The binder, an antibody Fv, covered a largely helical surface of carbonic anhydrase, where lysine and arginine side chains lay among hydrophobic ones, and reached onto the adjoining loops. All structures and effects on binding described here came from computation, not experiment.

Target: MENKFATCLNCMDGRTQLPVINWIKDSYPVEYVDMITEPGIVGLLSAEKYDTGFLKKLNISTNQHGSRHIFVVGHHDCAGNPVSEELHKKQVLISVAVLKRLLPSLEVIGLWVDEKFEVNKL

Starting design: VH: EVQLVQSGAEVKKPGSSVKVSCKASGYTFKYDYMSWVRQAPGQGLEWMGEIILEPGRTYYAQKFQGRVTITADESTSTAYMELSSLRSEDTAVYYCARLILEDPNRERYWGQGTLVTVSS VL: NFMLTQPHSVSESPGKTVTISCTRSSGNIGILGVQWYQQRPGSAPTTVIYRYNKRQSGVPDRFSGSIDSSSNSASLTISGLKTEDEADYYCQSFDQILKVWVFGGGTKLTVL

Structure prediction before any mutation:
Amino acid sequence: MENKFATCLNCMDGRTQLPVINWIKDSYPVEYVDMITEPGIVGLLSAEKYDTGFLKKLNISTNQHGSRHIFVVGHHDCAGNPVSEELHKKQVLISVAVLKRLLPSLEVIGLWVDEKFEVNKL
Amino acid sequence: EVQLVQSGAEVKKPGSSVKVSCKASGYTFKYDYMSWVRQAPGQGLEWMGEIILEPGRTYYAQKFQGRVTITADESTSTAYMELSSLRSEDTAVYYCARLILEDPNRERYWGQGTLVTVSS
Amino acid sequence: NFMLTQPHSVSESPGKTVTISCTRSSGNIGILGVQWYQQRPGSAPTTVIYRYNKRQSGVPDRFSGSIDSSSNSASLTISGLKTEDEADYYCQSFDQILKVWVFGGGTKLTVL
């Protein structure tokens, strides 16, 4: 397979991005990870508050770069989504469902970055 | 086991409204989408709209904007579809259908259907 | 907004193979995917194929789905046709902008 890209929907919080990128590259046969970021992105996705600008970025990653794996990432201590860990993880799962509706032919995976910055599959 | 049980058949006059109910059991009601789909006699399936209580969203097909209202009552696990200003072409079987949160593109659990007949 | 176009009807003999097409007027169907539903007379629809090529649990493996990127279409293929396959078949896809689902017009399969 020649698809070299994955798509990661991640918080802007810089503490989480390298751990997530490394986990994805260790777990999937991809060379590059497109990082699409928003502060508290899981809160936005689970509420379906994304706009046409977000859809454009998603389309570039999936259609032009050929990404077939979409990762949706929540994390501990998120200033942009200040809710309990339990609710935040539920919002990740809701966000996965939202993305599966937008991109039903693609694989969508929920991830959680814990307080030790370890990445867990939800 | 997941069950969706709809209210019974109705006969309505043109210009009136109908409200069809869909009672759900066997799952956590507020986290899945509940859709409404209708089918006129001899015609195809027509998606009308859907609701999800958490995070609290409703979506309507453009054709039905302004005439359809989809609501839900978490305490009774019941979804409702109300269609106003009925016309004879609204005669159809109305289905509720649940989308599973875990895989919303995979499987719909369907209610048994409710025949609504609009005649004078 | 987009449309999903299906042939109105198709027919084929028992034991043969039939293909039902579903063409999406805009947006890459290979990304956006389709679901396929079977509806027998008097019954609610049931899911046959999701994510364009995945069979729903309990669906025989003679049912398959595929994508043709050049025509921006999906296909439902039924091999080894049986008389019980006679039904209406609908494709469905999602409108990302309006956040609504769209059904194709449906295809009546007759097994002669």
């Amino acid at each position: 397979m020649e698809n070299k890209f994955a798509t990661c929907l991640n918080c802007m919080d810089g503490r989480t991005q390298l751990p997530v990128i490394n986990w994805i590259k260790d777990s999937y046969p991809v060379e590059y990870v497109d990082m699409i970021t928003e502060p508290g992105i899981v809160g936005l996705l689970s509420a379906e508050k994304y706009d046409t600008g977000f859809l454009k970025k998603l389309n570039i990653s999936t259609n032009q770069h050929g990404s077939r794996h979409i990762f949706v990432v929540g994390h501990h201590d998120c200033a942009g989504n200040p809710v309990s860990e339990e609710l935040h993880k539920k919002q990740v799962l809701i966000s996965v469902a939202v993305l599966k509706r937008l991109l039903p032919s693609l694989e969508v995976i929920g991830l959680w970055v814990d307080e030790k910055f370890e990445v867990n599959k939800l | 086991e997941v069950q969706l049980v709809q209210s019974g058949a109705e006969v309505k006059k043109p210009g009136s409204s109908v409200k069809v109910s869909c009672k759900a059991s066997g799952y956590t009601f507020k986290y899945d989408y509940m859709s409404w789909v209708r089918q006129a006699p001899g015609q195809g399936l027509e998606w009308m709209g859907e609701i999800i209580l958490e995070p609290g969203r409703t979506y309507y097909a453009q054709k039905f904007q302004g005439r359809v209202t989809i609501t839900a009552d978490e305490s009774t696990s019941t979804a409702y579809m109300e269609l106003s200003s009925l016309r004879s072409e609204d005669t159809a079987v109305y289905y509720c259908a649940r989308l599973i949160l875990e895989d919303p593109n995979r499987e719909r659990y369907w209610g048994q259907g409710t025949l609504v007949t609009v005649s004078s | 907004n987009f449309m999903l176009t299906q042939p109105h009807s198709v027919s084929e003999s028992p034991g043969k193979t039939v293909t039902i097409s579903c063409t999406r007027s805009s947006g890459n169907i290979g990304i956006l995917g389709v679901q396929w539903y079977q509806q027998r007379p008097g019954s609610a629809p049931t899911t046959v194929i999701y994510r364009y090529n995945k069979r729903q649990s309990g669906v025989p493996d003679r049912f398959s789905g595929s994508i043709d990127s050049s025509s921006n279409s999906a296909s439902l293929t039924i091999s080894g046709l049986k008389t019980e396959d006679e039904a209406d078949y609908y494709c469905q896809s999602f409108d990302q902008i309006l956040k609504v689902w769209v059904f194709g017009g449906g295809t009546k399969l007759t097994v002669l």

Binder residues carry the prefix HC (heavy chain) or LC (light chain), and unprefixed residues belong to the target. Numbering is sequential along each chain. Each trial was built on and compared with the reference, the best design up to that point.

## Trial 1: HC E50S

With HC E50S in CDR-H2, predicted affinity fell sharply, and the starting design remained the reference. The glutamate had formed a salt bridge with R101, which a short, neutral serine cannot supply. The variant could not be placed reliably on the target.

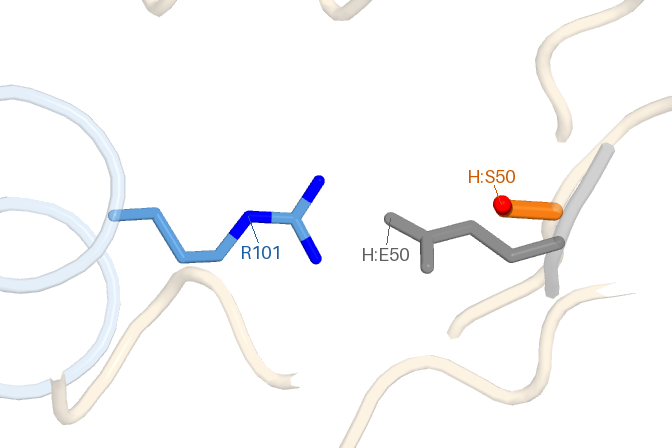
HC E50S is overlaid on the earlier pose near R101, with the old side chain gray, the new one orange and the target residue blue. The close-ups each come from a single predicted structure, whose polar contacts are dashed; a bond that most other predictions lack is treated as absent in the text.

## Trial 2: HC P104D and LC F94L

Together, HC P104D in CDR-H3 and LC F94L in CDR-L3 were expected to enhance affinity greatly, and this variant became the reference. The proline had rested against A97, K100 and R101, whereas the aspartate found no lasting partner. The leucine kept the phenylalanine's contact with R101 and added L102. The pose shifted, bringing HC Y31 against L93, HC Y33 against A97 and HC E50 against R101, while hydrogen bonds to the A47 and K100 backbones disappeared. This reseating may explain the gain, but neither replacement was tested alone.

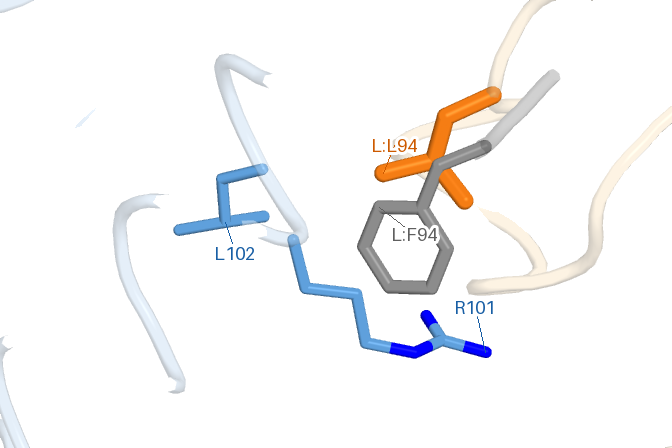
LC F94L is shown with R101 and L102.

## Trial 3: LC L94E

LC L94E was predicted to be severely damaging and was discarded. The leucine had lain against R101 and L102, and no dependable pose emerged with glutamate. Burying a charge there probably cost more than the nearby arginine could repay.

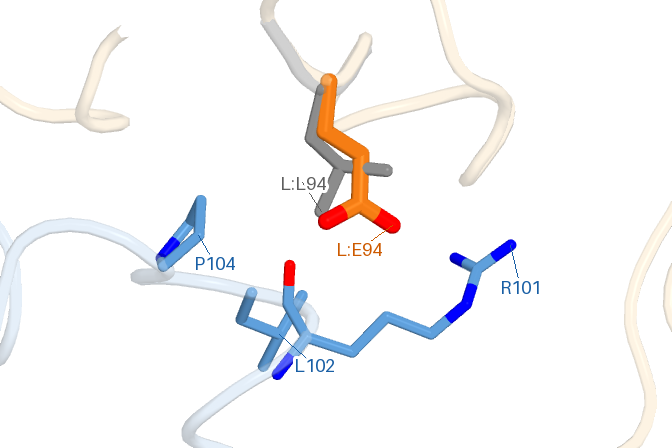
LC L94E is overlaid beside R101, L102 and P104.

## Trial 4: HC E54D and HC I100G

Predicted affinity fell with HC E54D and HC I100G, so neither was kept. In CDR-H2, aspartate exchanged the glutamate's packing against K90 and I94 for a salt bridge to K90. In CDR-H3, glycine gave up the isoleucine's contacts with K100 and R101. The lost packing may have outweighed new contacts around P104 and S105.

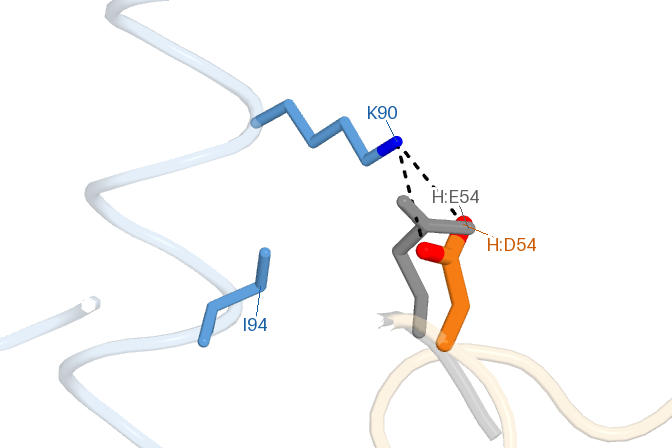
HC E54D is shown with K90 and I94.

## Trial 5: LC Y52V

LC Y52V in CDR-L2 was predicted to be tolerated, leaving the reference unchanged. Tyrosine had only grazed R68 and S105, so valine's lack of persistent contact apparently cost little.

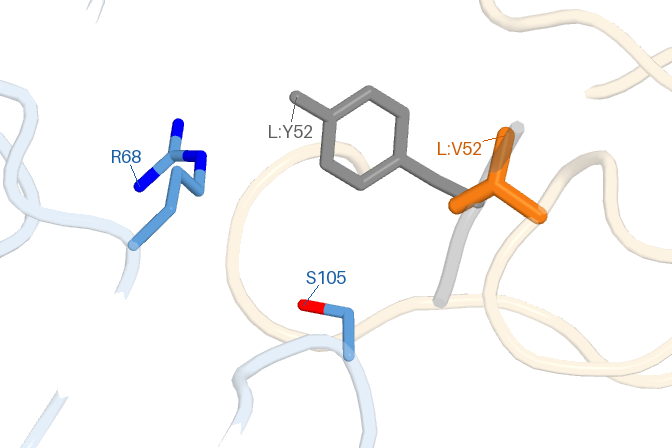
LC Y52V appears beside R68 and S105.

## Trial 6: HC Y33D and HC R57M

The variant with HC Y33D and HC R57M was far less likely to bind, by the model, and was dropped. The CDR-H1 tyrosine had covered A97 and R101, while the CDR-H2 arginine had formed a salt bridge with E48 and a hydrogen bond to the S46 backbone. Losing the ring, the positive charge or both could explain why no convincing complex resulted.

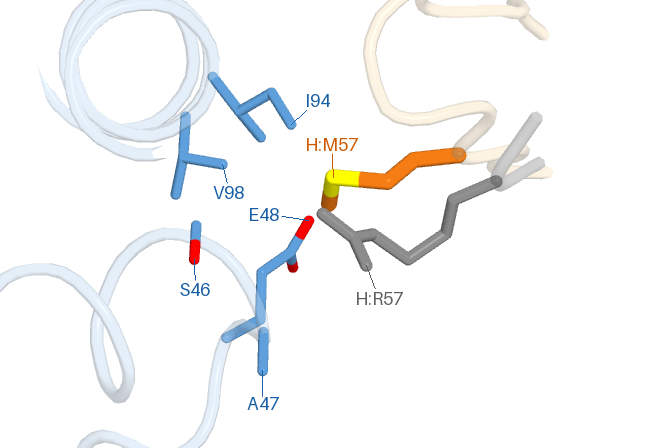
HC R57M is overlaid near S46, A47 and E48.

## Trial 7: HC Y31W and HC E50K

HC Y31W with HC E50K was expected to reduce affinity greatly and was rejected. The CDR-H1 tyrosine had contacted K90, L93 and I94, and the glutamate had paired with R101. The new pose was uncertain. Repulsion between lysine and R101 would fit trial 1, although the bulkier tryptophan may have contributed.

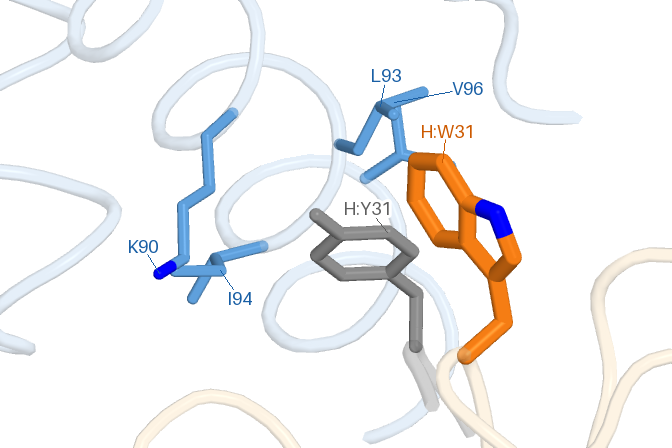
HC Y31W is overlaid near K90, L93 and I94.

## Trial 8: LC Y52W

Predicted affinity held about level with LC Y52W, and the reference stood. Tryptophan merely brushed S105, much as tyrosine had brushed R68 and S105. Alongside the valine result, this suggested a peripheral position insensitive to size.

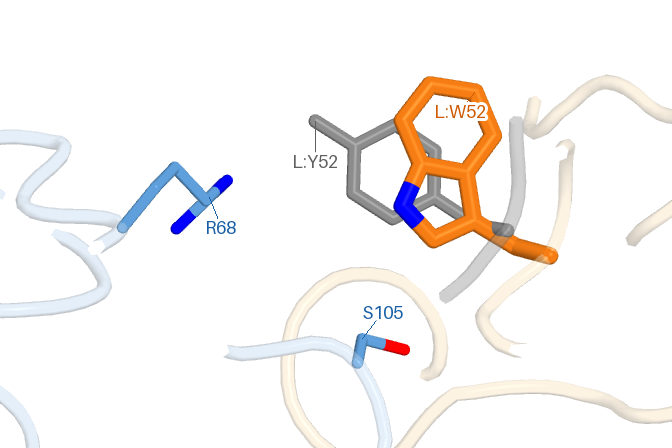
LC Y52W is shown with R68 and S105.

## Trial 9: HC Y59L

HC Y59L in CDR-H2 was predicted to be damaging and was not retained. Leucine still met R101 but lost the tyrosine's hydrogen bond and packing with E48, which probably required the hydroxyl-bearing ring. Other heavy-chain contacts moved away from I94 and toward A97.

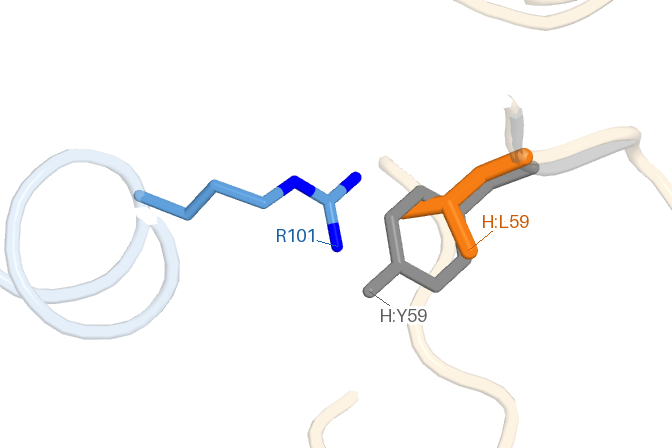
HC Y59L appears beside R101, with the old binder overlaid on the new pose.

## Trial 10: HC I100F and LC R51K

HC I100F and LC R51K were predicted to be tolerated together, without displacing the reference. Phenylalanine preserved the contacts with K100 and R101 and added P104. In CDR-L2, lysine stayed against S105 but lost the arginine's L106 contact and hydrogen bond to the P104 backbone. Elsewhere, CDR-L1 gained hydrogen bonds to S105, and LC L94 traded R101 for P104. Gains and losses may have cancelled.

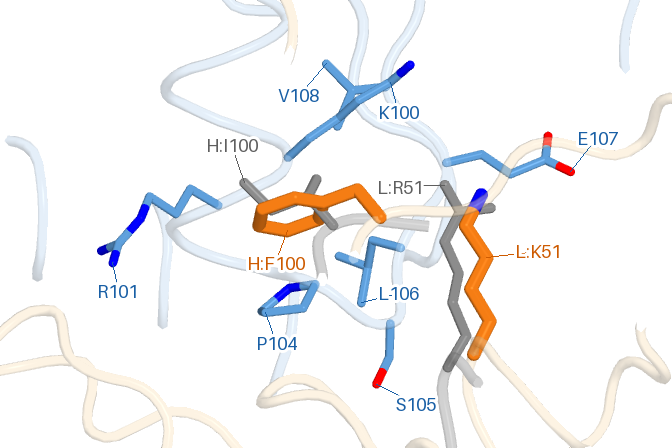
LC R51K and HC I100F are shown with K100, R101, P104, S105 and L106.

## Trial 11: LC N28L and LC L94E

Combining LC N28L with LC L94E made predicted affinity fall steeply, and both were discarded. The CDR-L1 asparagine had scarcely reached N63, whereas LC L94 had sat against R101 and L102. The variant had no trustworthy pose, and trial 3 indicated that the glutamate alone could account for this.

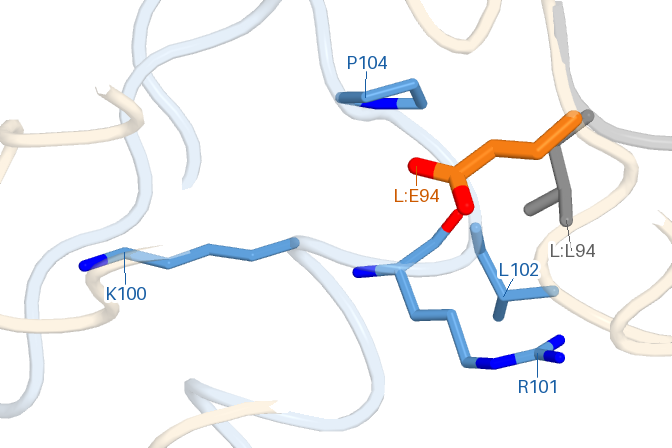
LC L94E is overlaid near K100, R101, L102 and P104.

## Trial 12: HC E50Y and LC I31L

HC E50Y with LC I31L left the Fv much less likely to bind, by the model, so the reference stayed. Tyrosine removed the charge that had paired with R101, making that salt bridge again the likely cause. The CDR-L1 isoleucine had contacted T62 and N63, but the placement was too uncertain to judge leucine there.

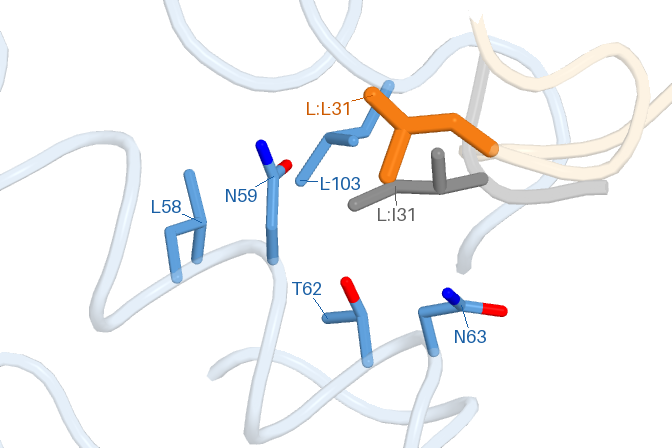
LC I31L is overlaid near T62, N63 and L103.

## Trial 13: LC R51N

LC R51N was expected to leave affinity essentially unchanged and was not adopted. The shorter asparagine only skimmed P104 and L106, losing the arginine's S105 contact and hydrogen bond to the P104 backbone. Those interactions were perhaps dispensable, or offset as LC I31 met L55 and LC W101 met R101.

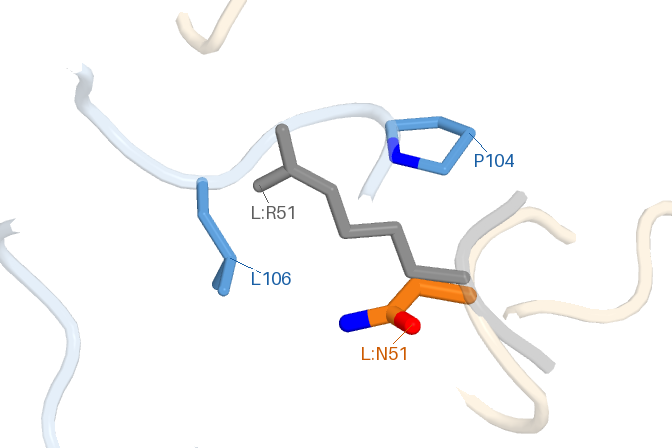
LC R51N appears beside P104 and L106, with the old binder overlaid on the new pose.

## Trial 14: LC I31V and LC L94F

Predicted affinity rose with LC I31V and LC L94F, and both entered the reference. Where isoleucine had met T62 and N63, valine lay against L103 and L106 and formed a backbone-to-backbone hydrogen bond with S105. Phenylalanine, the starting residue, kept R101 and L102 and also reached P104. A closer fit to this largely hydrophobic loop was plausible, though the two contributions were not separated.

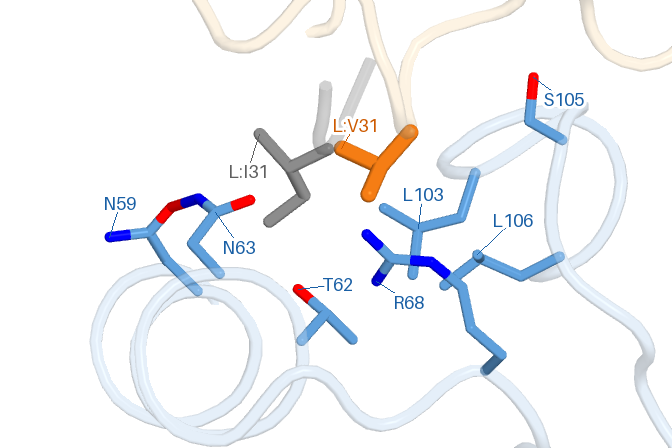
LC I31V is shown with T62, N63, L103, S105 and L106.

## Trial 15: LC L32I

LC L32I in CDR-L1 was predicted to be neutral and was not carried forward. Leucine had made only glancing contact with L102 and P104. The isoleucine's backbone hydrogen-bonded to S105, but LC V31 lost its own bond there and its packing, suggesting an even exchange.

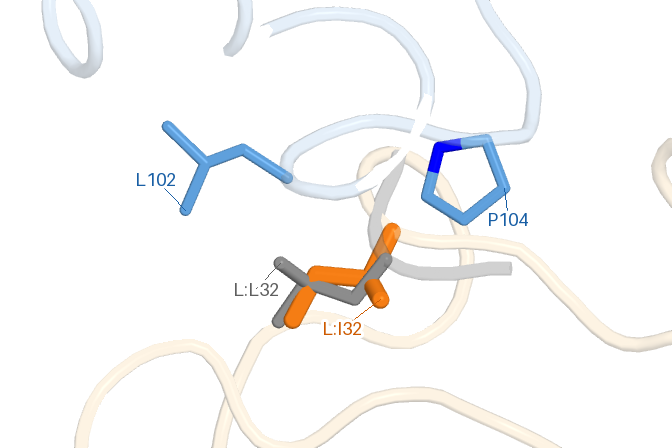
LC L32I appears beside L102 and P104.

## Trial 16: HC I52L

HC I52L in CDR-H2 was predicted to be advantageous and joined the reference. Leucine settled against A97, which isoleucine had hardly reached, perhaps because branching farther from the backbone suited this small hydrophobic patch. Hydrogen bonds also appeared between HC Y33 and the A97 backbone, and between the LC G30 backbone and S105.

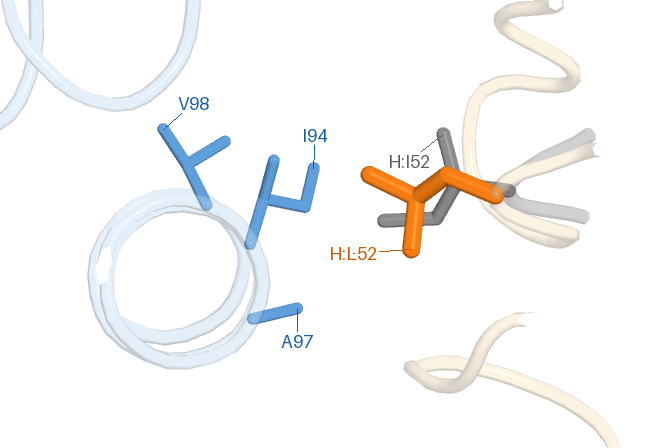
HC I52L is shown with I94, A97 and V98.

## Final design and target preferences

The trial 16 variant was the best overall. It differed from the start by HC I52L, HC P104D and LC I31V, and had far higher predicted affinity and a confidently modelled interface.

Final design: VH: EVQLVQSGAEVKKPGSSVKVSCKASGYTFKYDYMSWVRQAPGQGLEWMGEILLEPGRTYYAQKFQGRVTITADESTSTAYMELSSLRSEDTAVYYCARLILEDDNRERYWGQGTLVTVSS VL: NFMLTQPHSVSESPGKTVTISCTRSSGNIGVLGVQWYQQRPGSAPTTVIYRYNKRQSGVPDRFSGSIDSSSNSASLTISGLKTEDEADYYCQSFDQILKVWVFGGGTKLTVL

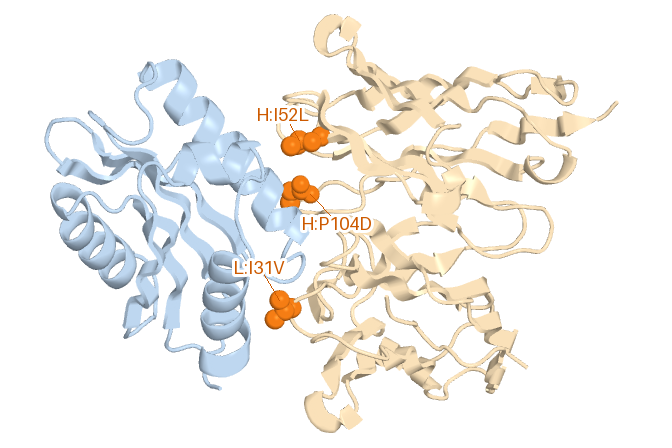
The final complex shows the target in pale blue, the binder in pale orange and side chains differing from the start as orange spheres.

The predictions favored a binder built around R101, with glutamate at HC 50 to pair with its charge and a hydrophobic phenylalanine or leucine at LC 94 beside it and L102. They also favored leucine at HC 52 against A97 and tyrosine at HC 59 to reach E48. Paired replacements gave less direct support for HC Y33, HC R57, a bulky hydrophobic side chain at HC 100, aspartate over proline at HC 104, and valine at LC 31 with its backbone bonded to S105. LC 32, LC 51 and LC 52 accepted the alternatives tried. The predictions argued against removing or reversing the charge at HC 50, placing an acid at LC 94, and trimming the heavy-chain side chains that enclosed R101.